The target is S-ribosylhomocysteine lyase from Clostridium botulinum. The binding site combines its N-terminus and the adjoining helix, a pair of strands with their connecting loop, and neighbouring loops.

Target sequence: MINLEKAGWNCEDVGNIDHRNVKAPYIRMINYNEGENGDVVFSYDLRLTQPNSRYMDTKVLHSLEHFMLVGFQKYFDKKFVSVSPMGCQTGFYLIIINEYNFEIISEKFKKVLEEILEADSVPLSTEITCGQANHHTLKEVKELVGEILKEEKNWKNVM

The starting design is a 73-residue minibinder: SRAVRVLEALFEAYDAAEDDPAVSAAQLDAMRMRIVGEVYDFYDDGELTDGAKDFLIDVLKDLYGVPEEVFEQ

In silico complex, binder last:
Amino acid sequence: MINLEKAGWNCEDVGNIDHRNVKAPYIRMINYNEGENGDVVFSYDLRLTQPNSRYMDTKVLHSLEHFMLVGFQKYFDKKFVSVSPMGCQTGFYLIIINEYNFEIISEKFKKVLEEILEADSVPLSTEITCGQANHHTLKEVKELVGEILKEEKNWKNVM
Amino acid sequence: SRAVRVLEALFEAYDAAEDDPAVSAAQLDAMRMRIVGEVYDFYDDGELTDGAKDFLIDVLKDLYGVPEEVFEQ
């Protein structure tokens, strides 16, 4: 149903990739699944650190997850399903309903990152709202976000 | 579902026709308008959700160049 190149994706970057051949940071479509009544669930690879070279410390990963939960919920609203850290600690899986366009994903990702730079605290970081309330960092997250934003022109270039 | 498979086939046929130098602009327009018609027909028959219809309308506007006026009533 979706012409990937019209939607702004390089077809060679969709699906399985060789992690030795990529250059982080990037935004990549992993796959999509069509429901019986035409809704489409999209899975995106938000790769933030270089695979097999650098991984996020667990405080960085955790705080960034909280920022992305709040930010993507705001900008995607009812289309937002989830954002989850990768086990390898190099990026996040973003799950969205009915949003295919690279420019739209990229624009909203940028807005989320820019809001992080302006934040005074990590959201949802109390013992009521978080399973490890003391396992957060703001300064190191902002440092990483700054690096990612500097590379905005290259987010489409997976290889 | 049948609705998803039919729509997928129609988009694929358009993409192929767009690259064919023998296909005129008028023929491409007719193909796009057929897809628009099928989206509304499947939606009216309950085979597409509101979200799926809106998604397909956005695809037709943003990726296939169907003028916004087509979707206004």

At the start, the binder's first helix runs past target Met1, Asn3, Lys6 and Glu34. Its third helix and the loop before it cover target Asn37 through Val40, Phe42, Asn98 and Tyr100, and also reach the target's N-terminal segment. All structures and outcomes here are computed, and none is confirmed by experiment. Each trial changes the baseline, meaning the best design so far, and every changed residue belongs to the binder.

Trial 1 changes Gln27 to Glu. What this does, basically, is leave predicted binding as it was. Position 27 sits in the second helix, where neither the amide nor the acid holds a lasting contact with the target, so the added charge has no evident partner. The starting design remains the baseline.

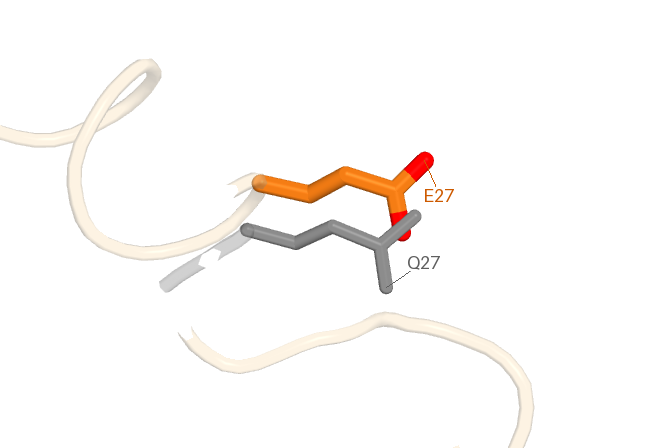
Gln27 to Glu, with the old side chain gray and the new one orange; target residues, blue in close-ups, are too distant to appear here. Dashes in these pictures mark polar contacts in a single prediction; the text counts only contacts that most of the models share.

Trial 2 changes Leu48 to Asn. In terms of predicted binding, this is a large step backward from the baseline. The leucine, in the loop before the third helix, only grazes target Asn37 and Gly38, yet the variant cannot be placed reliably on the target. Such light contacts do not explain the loss. Perhaps leucine supports the loop's shape in a way polar asparagine cannot. Leu48 stays.

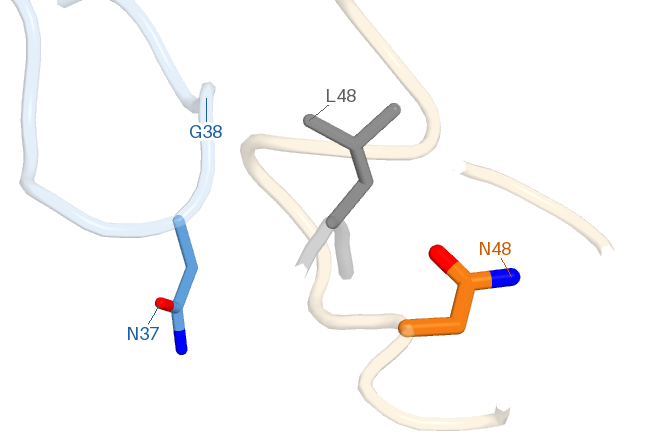
Leu48 to Asn, overlaid on the baseline pose beside target Asn37 and Gly38.

Trial 3 changes Val4 to Glu and Glu8 to Leu, both in the first helix. This variant is predicted to be a weaker binder than the baseline. Valine packs against target Glu34, whereas the new glutamate rests on target Met1 and brings a negative charge near Glu34. Leucine removes a similar repulsion at position 8 but gives up most of that position's packing on Met1. Binder Ser1 also loses target Glu36. Relocating the repulsion while thinning the packing may be a poor trade, and neither change is kept.

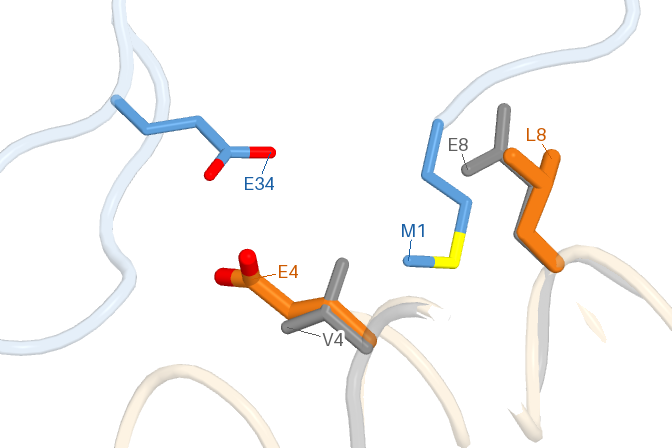
Val4 to Glu and Glu8 to Leu near target Met1 and Glu34, with the baseline overlaid on the new pose.

Trial 4 changes Leu48 to Thr and Ala52 to Lys. After these changes, the binder is expected to bind far more loosely. Ala52, in the third helix, lies against target Gly38 and Asp39 and hydrogen bonds to Asp39 through its backbone. The variant has no dependable docked arrangement. Lysine may be too long for this close approach, although losing binder Leu48 could also be responsible. Both changes are dropped.

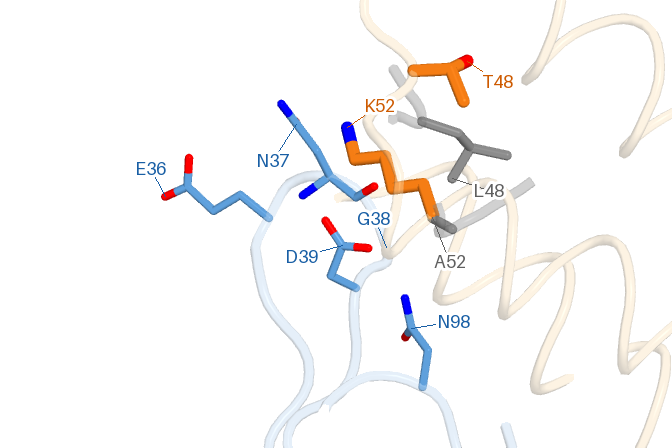
Ala52 to Lys and Leu48 to Thr, overlaid on the baseline pose near target Glu36 through Asp39 and Asn98.

Trial 5 changes Phe55 to Lys and Asp58 to Asn, both in the third helix. What the pair does is sharply reduce predicted binding. The phenylalanine ring packs among target Ile2, Val40, Phe42, Asn98 and Tyr100, while the aspartate's backbone hydrogen bonds to Tyr100. The variant's position on the target is uncertain. Burying a charge in this largely nonpolar patch is the likelier cause, though the changes are not separated. The baseline stands.

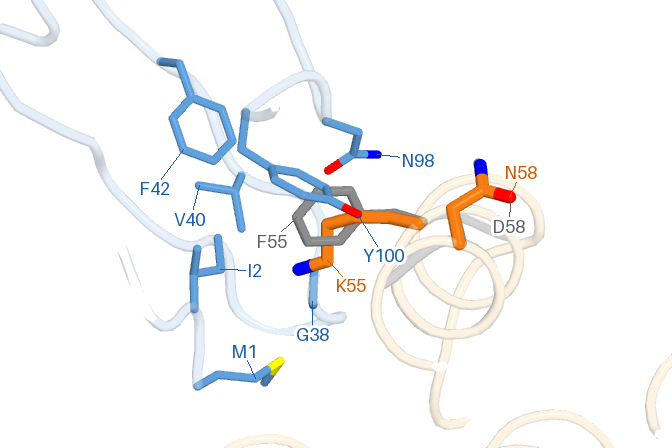
Phe55 to Lys and Asp58 to Asn, with target residues including Ile2, Val40, Phe42 and Tyr100.

Trial 6 changes Glu12 to Asn and Asp20 to Asn. In terms of modelled binding, this is an improvement over the baseline. Position 12 is in the first helix and position 20 in the following loop, and neither contacts the target consistently before or after. Elsewhere, binder Asp62 gains a hydrogen bond to target Tyr100. Removing negative charge from an acidic binder may help near an acidic site, but local contacts do not explain the gain. Both changes enter the baseline.

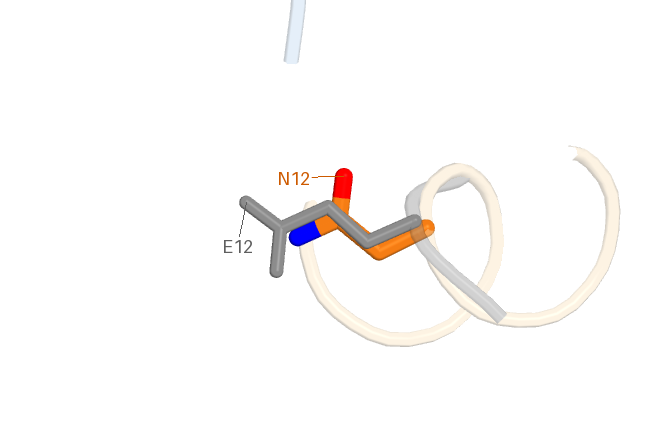
Glu12 to Asn, with no target residue near enough to draw.

Trial 7 changes Val59 to Tyr and Leu63 to Asp, both in the third helix. The variant is predicted to be a much weaker binder than the baseline. Both original side chains lean on target Tyr100, and the leucine also meets target Lys6 and Ala7. No convincing complex emerges. Tyrosine may crowd the interface, and aspartate would replace a nonpolar contact with a charge that is costly to bury. Neither is retained.

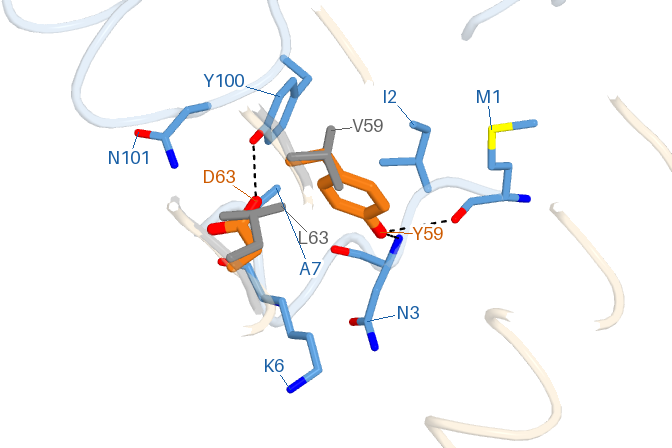
Leu63 to Asp and Val59 to Tyr, with target residues including Lys6, Ala7 and Tyr100.

Trial 8 changes Glu18 to Gln, Glu47 to Leu and Leu48 to Met. After these changes, the binder is predicted to bind more loosely. In the first helix, the salt bridge from position 18 to target Lys6 becomes a hydrogen bond. In the loop, position 47 loses its backbone hydrogen bond to target Asn37, and the methionine only brushes that residue. Weaker polar contacts or an altered loop could each contribute. All three changes are set aside.

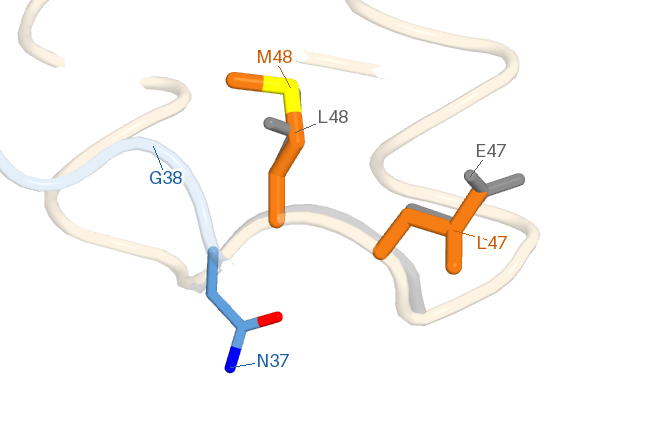
Glu47 to Leu and Leu48 to Met beside target Asn37 and Gly38.

Trial 9 changes Asp15 to Glu and Asp58 to Asn. What this does, basically, is reduce computed binding. The longer acid in the first helix keeps the hydrogen bond to target Asn3 and adds packing there, and position 58 keeps its backbone bond to target Tyr100. Binder Val4 loses its packing on target Met1, but the contacts offer no clear explanation. Both aspartates stay.

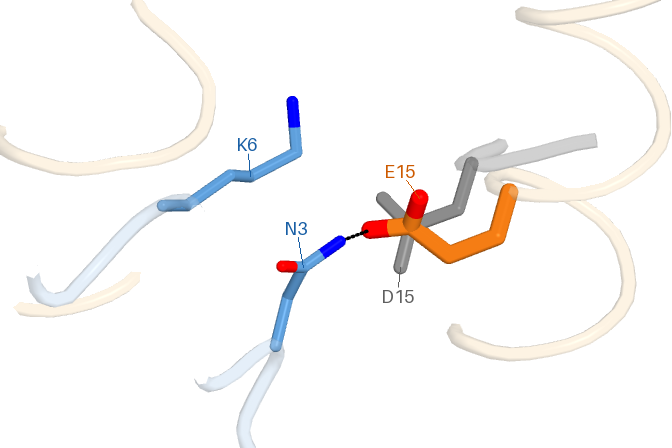
Asp15 to Glu beside target Asn3 and Lys6.

Trial 10 changes Ala52 to Glu. For predicted binding, this is a major step backward from the baseline. The binder shifts on the target. Position 52 still touches target Gly38 and gains a backbone bond to Asn37, but loses its packing and hydrogen bond with Asp39. Binder Ser1 also lets go of target Glu36. A larger, acidic side chain probably cannot sit as close to that aspartate as alanine does. Ala52 stays.

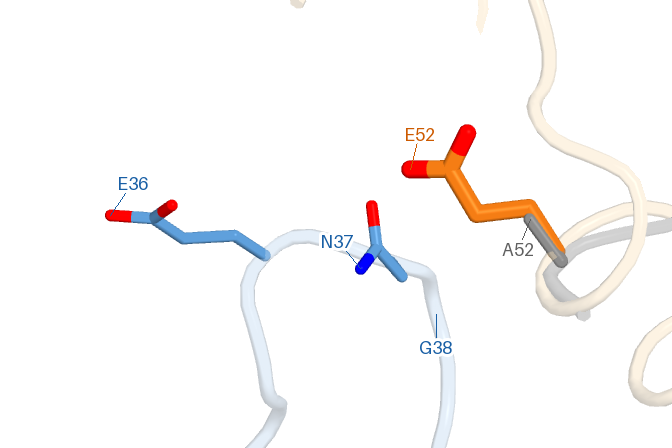
Ala52 to Glu near target Glu36, Asn37 and Gly38, with the baseline overlaid on the new pose.

Trial 11 changes Tyr64 to Thr. As a variant of the baseline, this is predicted to be a far weaker binder. The tyrosine, in the third helix, lies against target Lys6, and with threonine the binder finds no reliable placement. An aromatic ring offers a broad surface for lysine's hydrocarbon chain, which a short, branched side chain probably cannot reach. Tyr64 stays.

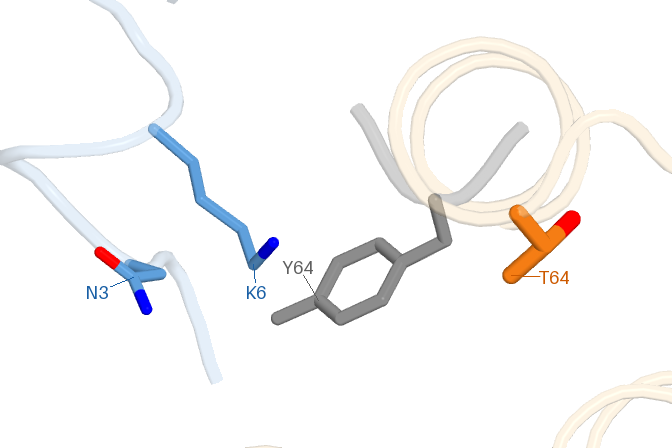
Tyr64 to Thr, overlaid on the baseline pose beside target Asn3 and Lys6.

Trial 12 changes Phe55 to Glu, Leu63 to Met and Tyr64 to Phe. After these changes, the binder is expected to bind much more loosely. The original residues cover the target from Val40 and Phe42 across Tyr100 to Lys6, and the variant has no well-defined binding mode. Methionine and phenylalanine are conservative replacements, so suspicion falls on the charge at position 55, though it is not tested alone. The baseline is unchanged.

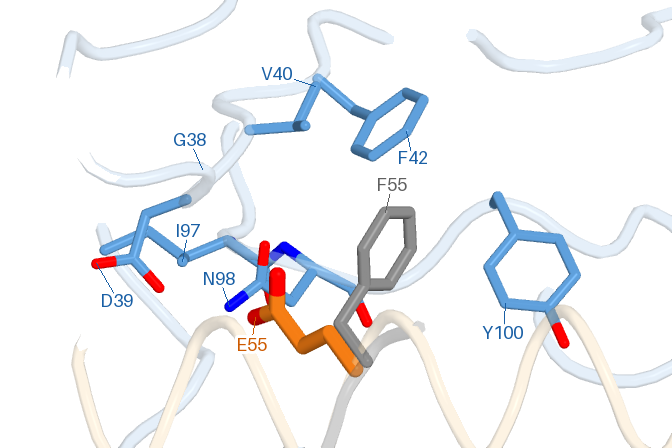
Phe55 to Glu, overlaid on the baseline pose among target residues including Val40, Phe42, Asn98 and Tyr100.

Trial 13 changes Phe55 to Ile. What the change does is lower predicted binding. Isoleucine still meets target Phe42, Asn98 and Tyr100 but no longer packs against Ile2 or Val40. Binder Ala52 also loses its packing on target Asp39. Nonpolar character seems enough to keep the binder docked, while spanning the whole patch appears to take the larger ring. Phe55 stays.

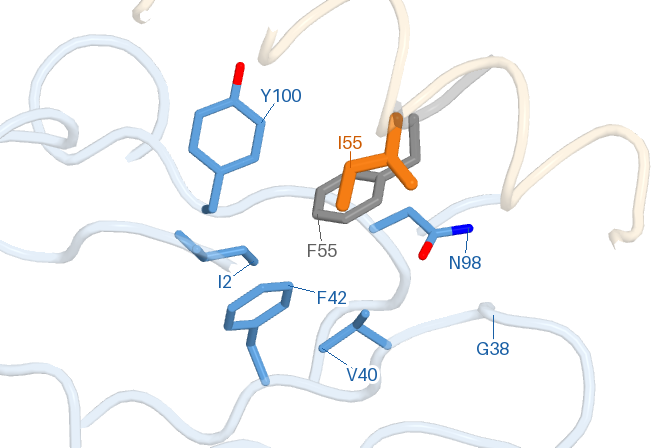
Phe55 to Ile among target Ile2, Gly38, Val40, Phe42, Asn98 and Tyr100.

Trial 14 changes Glu47 to Lys and Tyr64 to Asp. In terms of computed binding, the pair is a large setback from the baseline. Beforehand, position 47 bonds through its backbone to target Asn37 and the tyrosine rests on target Lys6. Afterwards, the binder cannot be positioned with confidence. Aspartate could in principle pair with Lys6, but this result and the threonine variant are both consistent with a need for the ring. Neither change is kept.

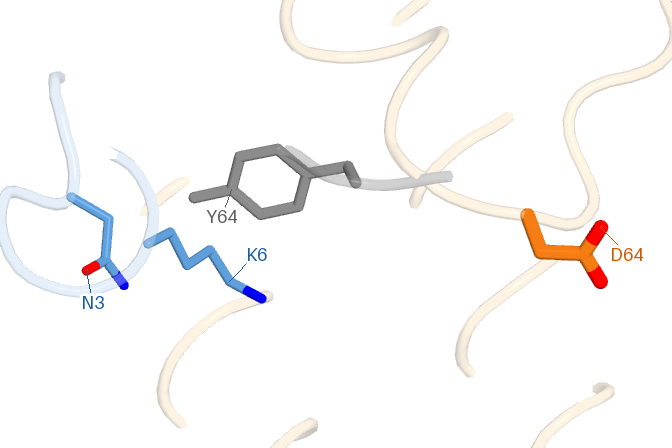
Tyr64 to Asp, overlaid on the baseline pose beside target Asn3 and Lys6.

Trial 15 changes Ala52 to Asn and Asp58 to Met. The variant is modelled as a much weaker binder than the baseline. The original residues make backbone hydrogen bonds to target Asp39 and Tyr100 respectively, and the new complex is too uncertain to read. Positive, negative and neutral replacements at position 52 all accompany large losses, which points to size, although methionine may contribute here. Both changes are dropped.

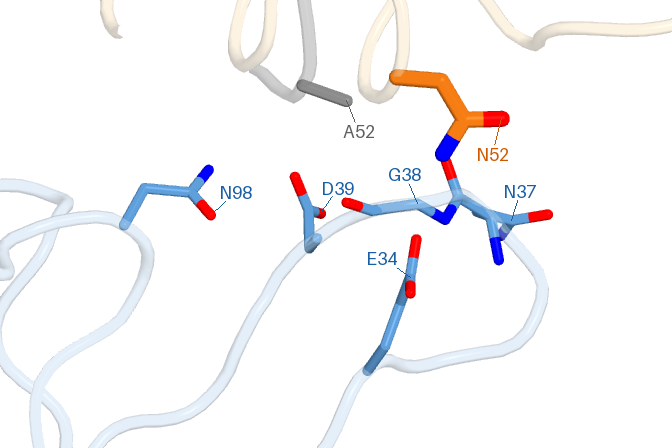
Ala52 to Asn near target Glu34, Asn37, Gly38, Asp39 and Asn98.

Trial 16 changes Glu8 to Asp. After this change, the binder is predicted to bind much more tightly. The shorter acid trades packing on target Met1 for a hydrogen bond to its backbone, and binder Leu7 now packs against Met1. The like charge near target Glu34 persists, while binder Val59 loses its packing on target Tyr100 and binder Asp62 its bond there. A better fit around the target's N-terminus probably outweighs those costs. Asp8 joins the baseline.

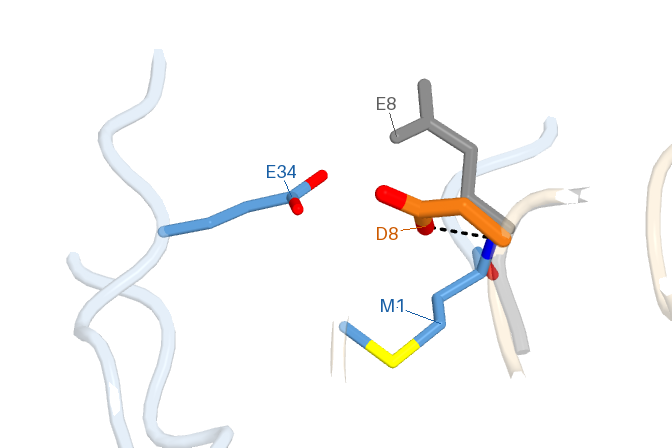
Glu8 to Asp beside target Met1 and Glu34.

Trial 17 changes Phe11 to Tyr and Glu18 to Leu, both in the first helix. What they do, basically, is leave predicted binding where it was. Tyrosine rests on target Met1 as phenylalanine does, while leucine gives up the salt bridge to target Lys6. Contacts around Met1 rearrange, with binder Asp8 and Asn12 gaining interactions and Leu7 losing its packing. The salt bridge may be dispensable, or its loss may be offset. The baseline holds.

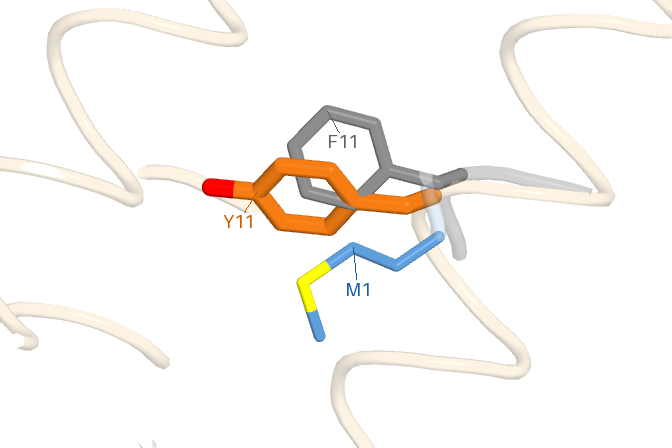
Phe11 to Tyr beside target Met1.

Trial 18 changes Asp8 to Lys, Ala25 to Pro and Val59 to Asn. In terms of predicted binding, this is an improvement over the baseline. Lysine gives up the hydrogen bond to the backbone of target Met1, but packs along both Met1 and target Glu34 and replaces the repulsion with a salt bridge. Position 25, in the second helix, has no lasting target contact, and position 59 only skims target Met1 and Tyr100 before and after. The charge pairing is a plausible contributor, but no variant isolates it. All three changes are carried forward.

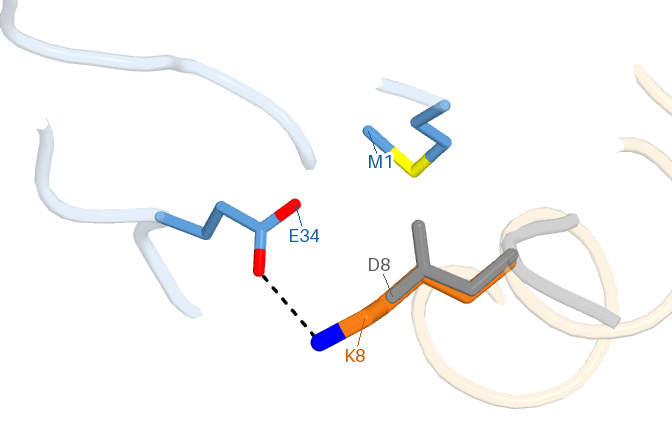
Asp8 to Lys beside target Met1 and Glu34.

The best design is the one from trial 18, with a confidently modelled interface and far better predicted binding than the start. Its net changes are Glu8 to Lys, Glu12 to Asn, Asp20 to Asn, Ala25 to Pro and Val59 to Asn.

Final sequence: SRAVRVLKALFNAYDAAEDNPAVSPAQLDAMRMRIVGEVYDFYDDGELTDGAKDFLIDNLKDLYGVPEEVFEQ

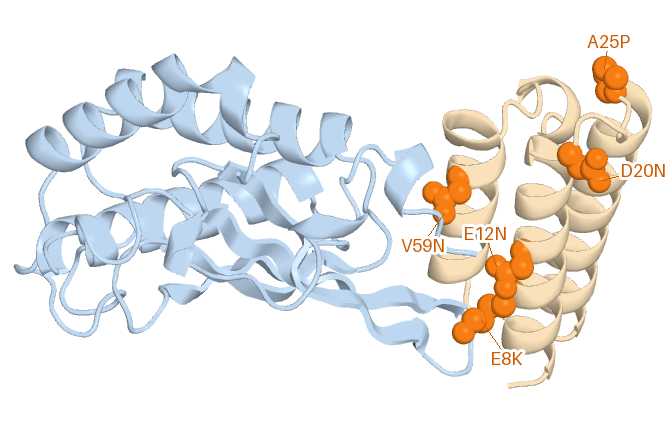
The whole final complex, with the target pale blue, the binder pale orange and side chains that differ from the start as orange spheres.

The predictions favor a binder whose third helix carries the nonpolar core of the interface. That means an aromatic ring at position 55 to span target Ile2, Val40, Phe42 and Tyr100, a small alanine at 52 against target Gly38 and Asp39, and a tyrosine at 64 along target Lys6. They also favor keeping leucine at binder position 48, despite its light contact, and probably at 63, which is only changed alongside other residues.

On the first helix, the predictions favor packing around target Met1 from binder Leu7 and Phe11, together with a side chain at position 8 that finds a polar partner. Aspartate there reaches the Met1 backbone, and lysine, in the best design, pairs with target Glu34. Less negative charge away from the interface may also help. The changes to avoid, by these predictions, are a charged or smaller side chain at binder position 55, added bulk at 52, a short polar residue at 48 or 64, and probably an acid at 63.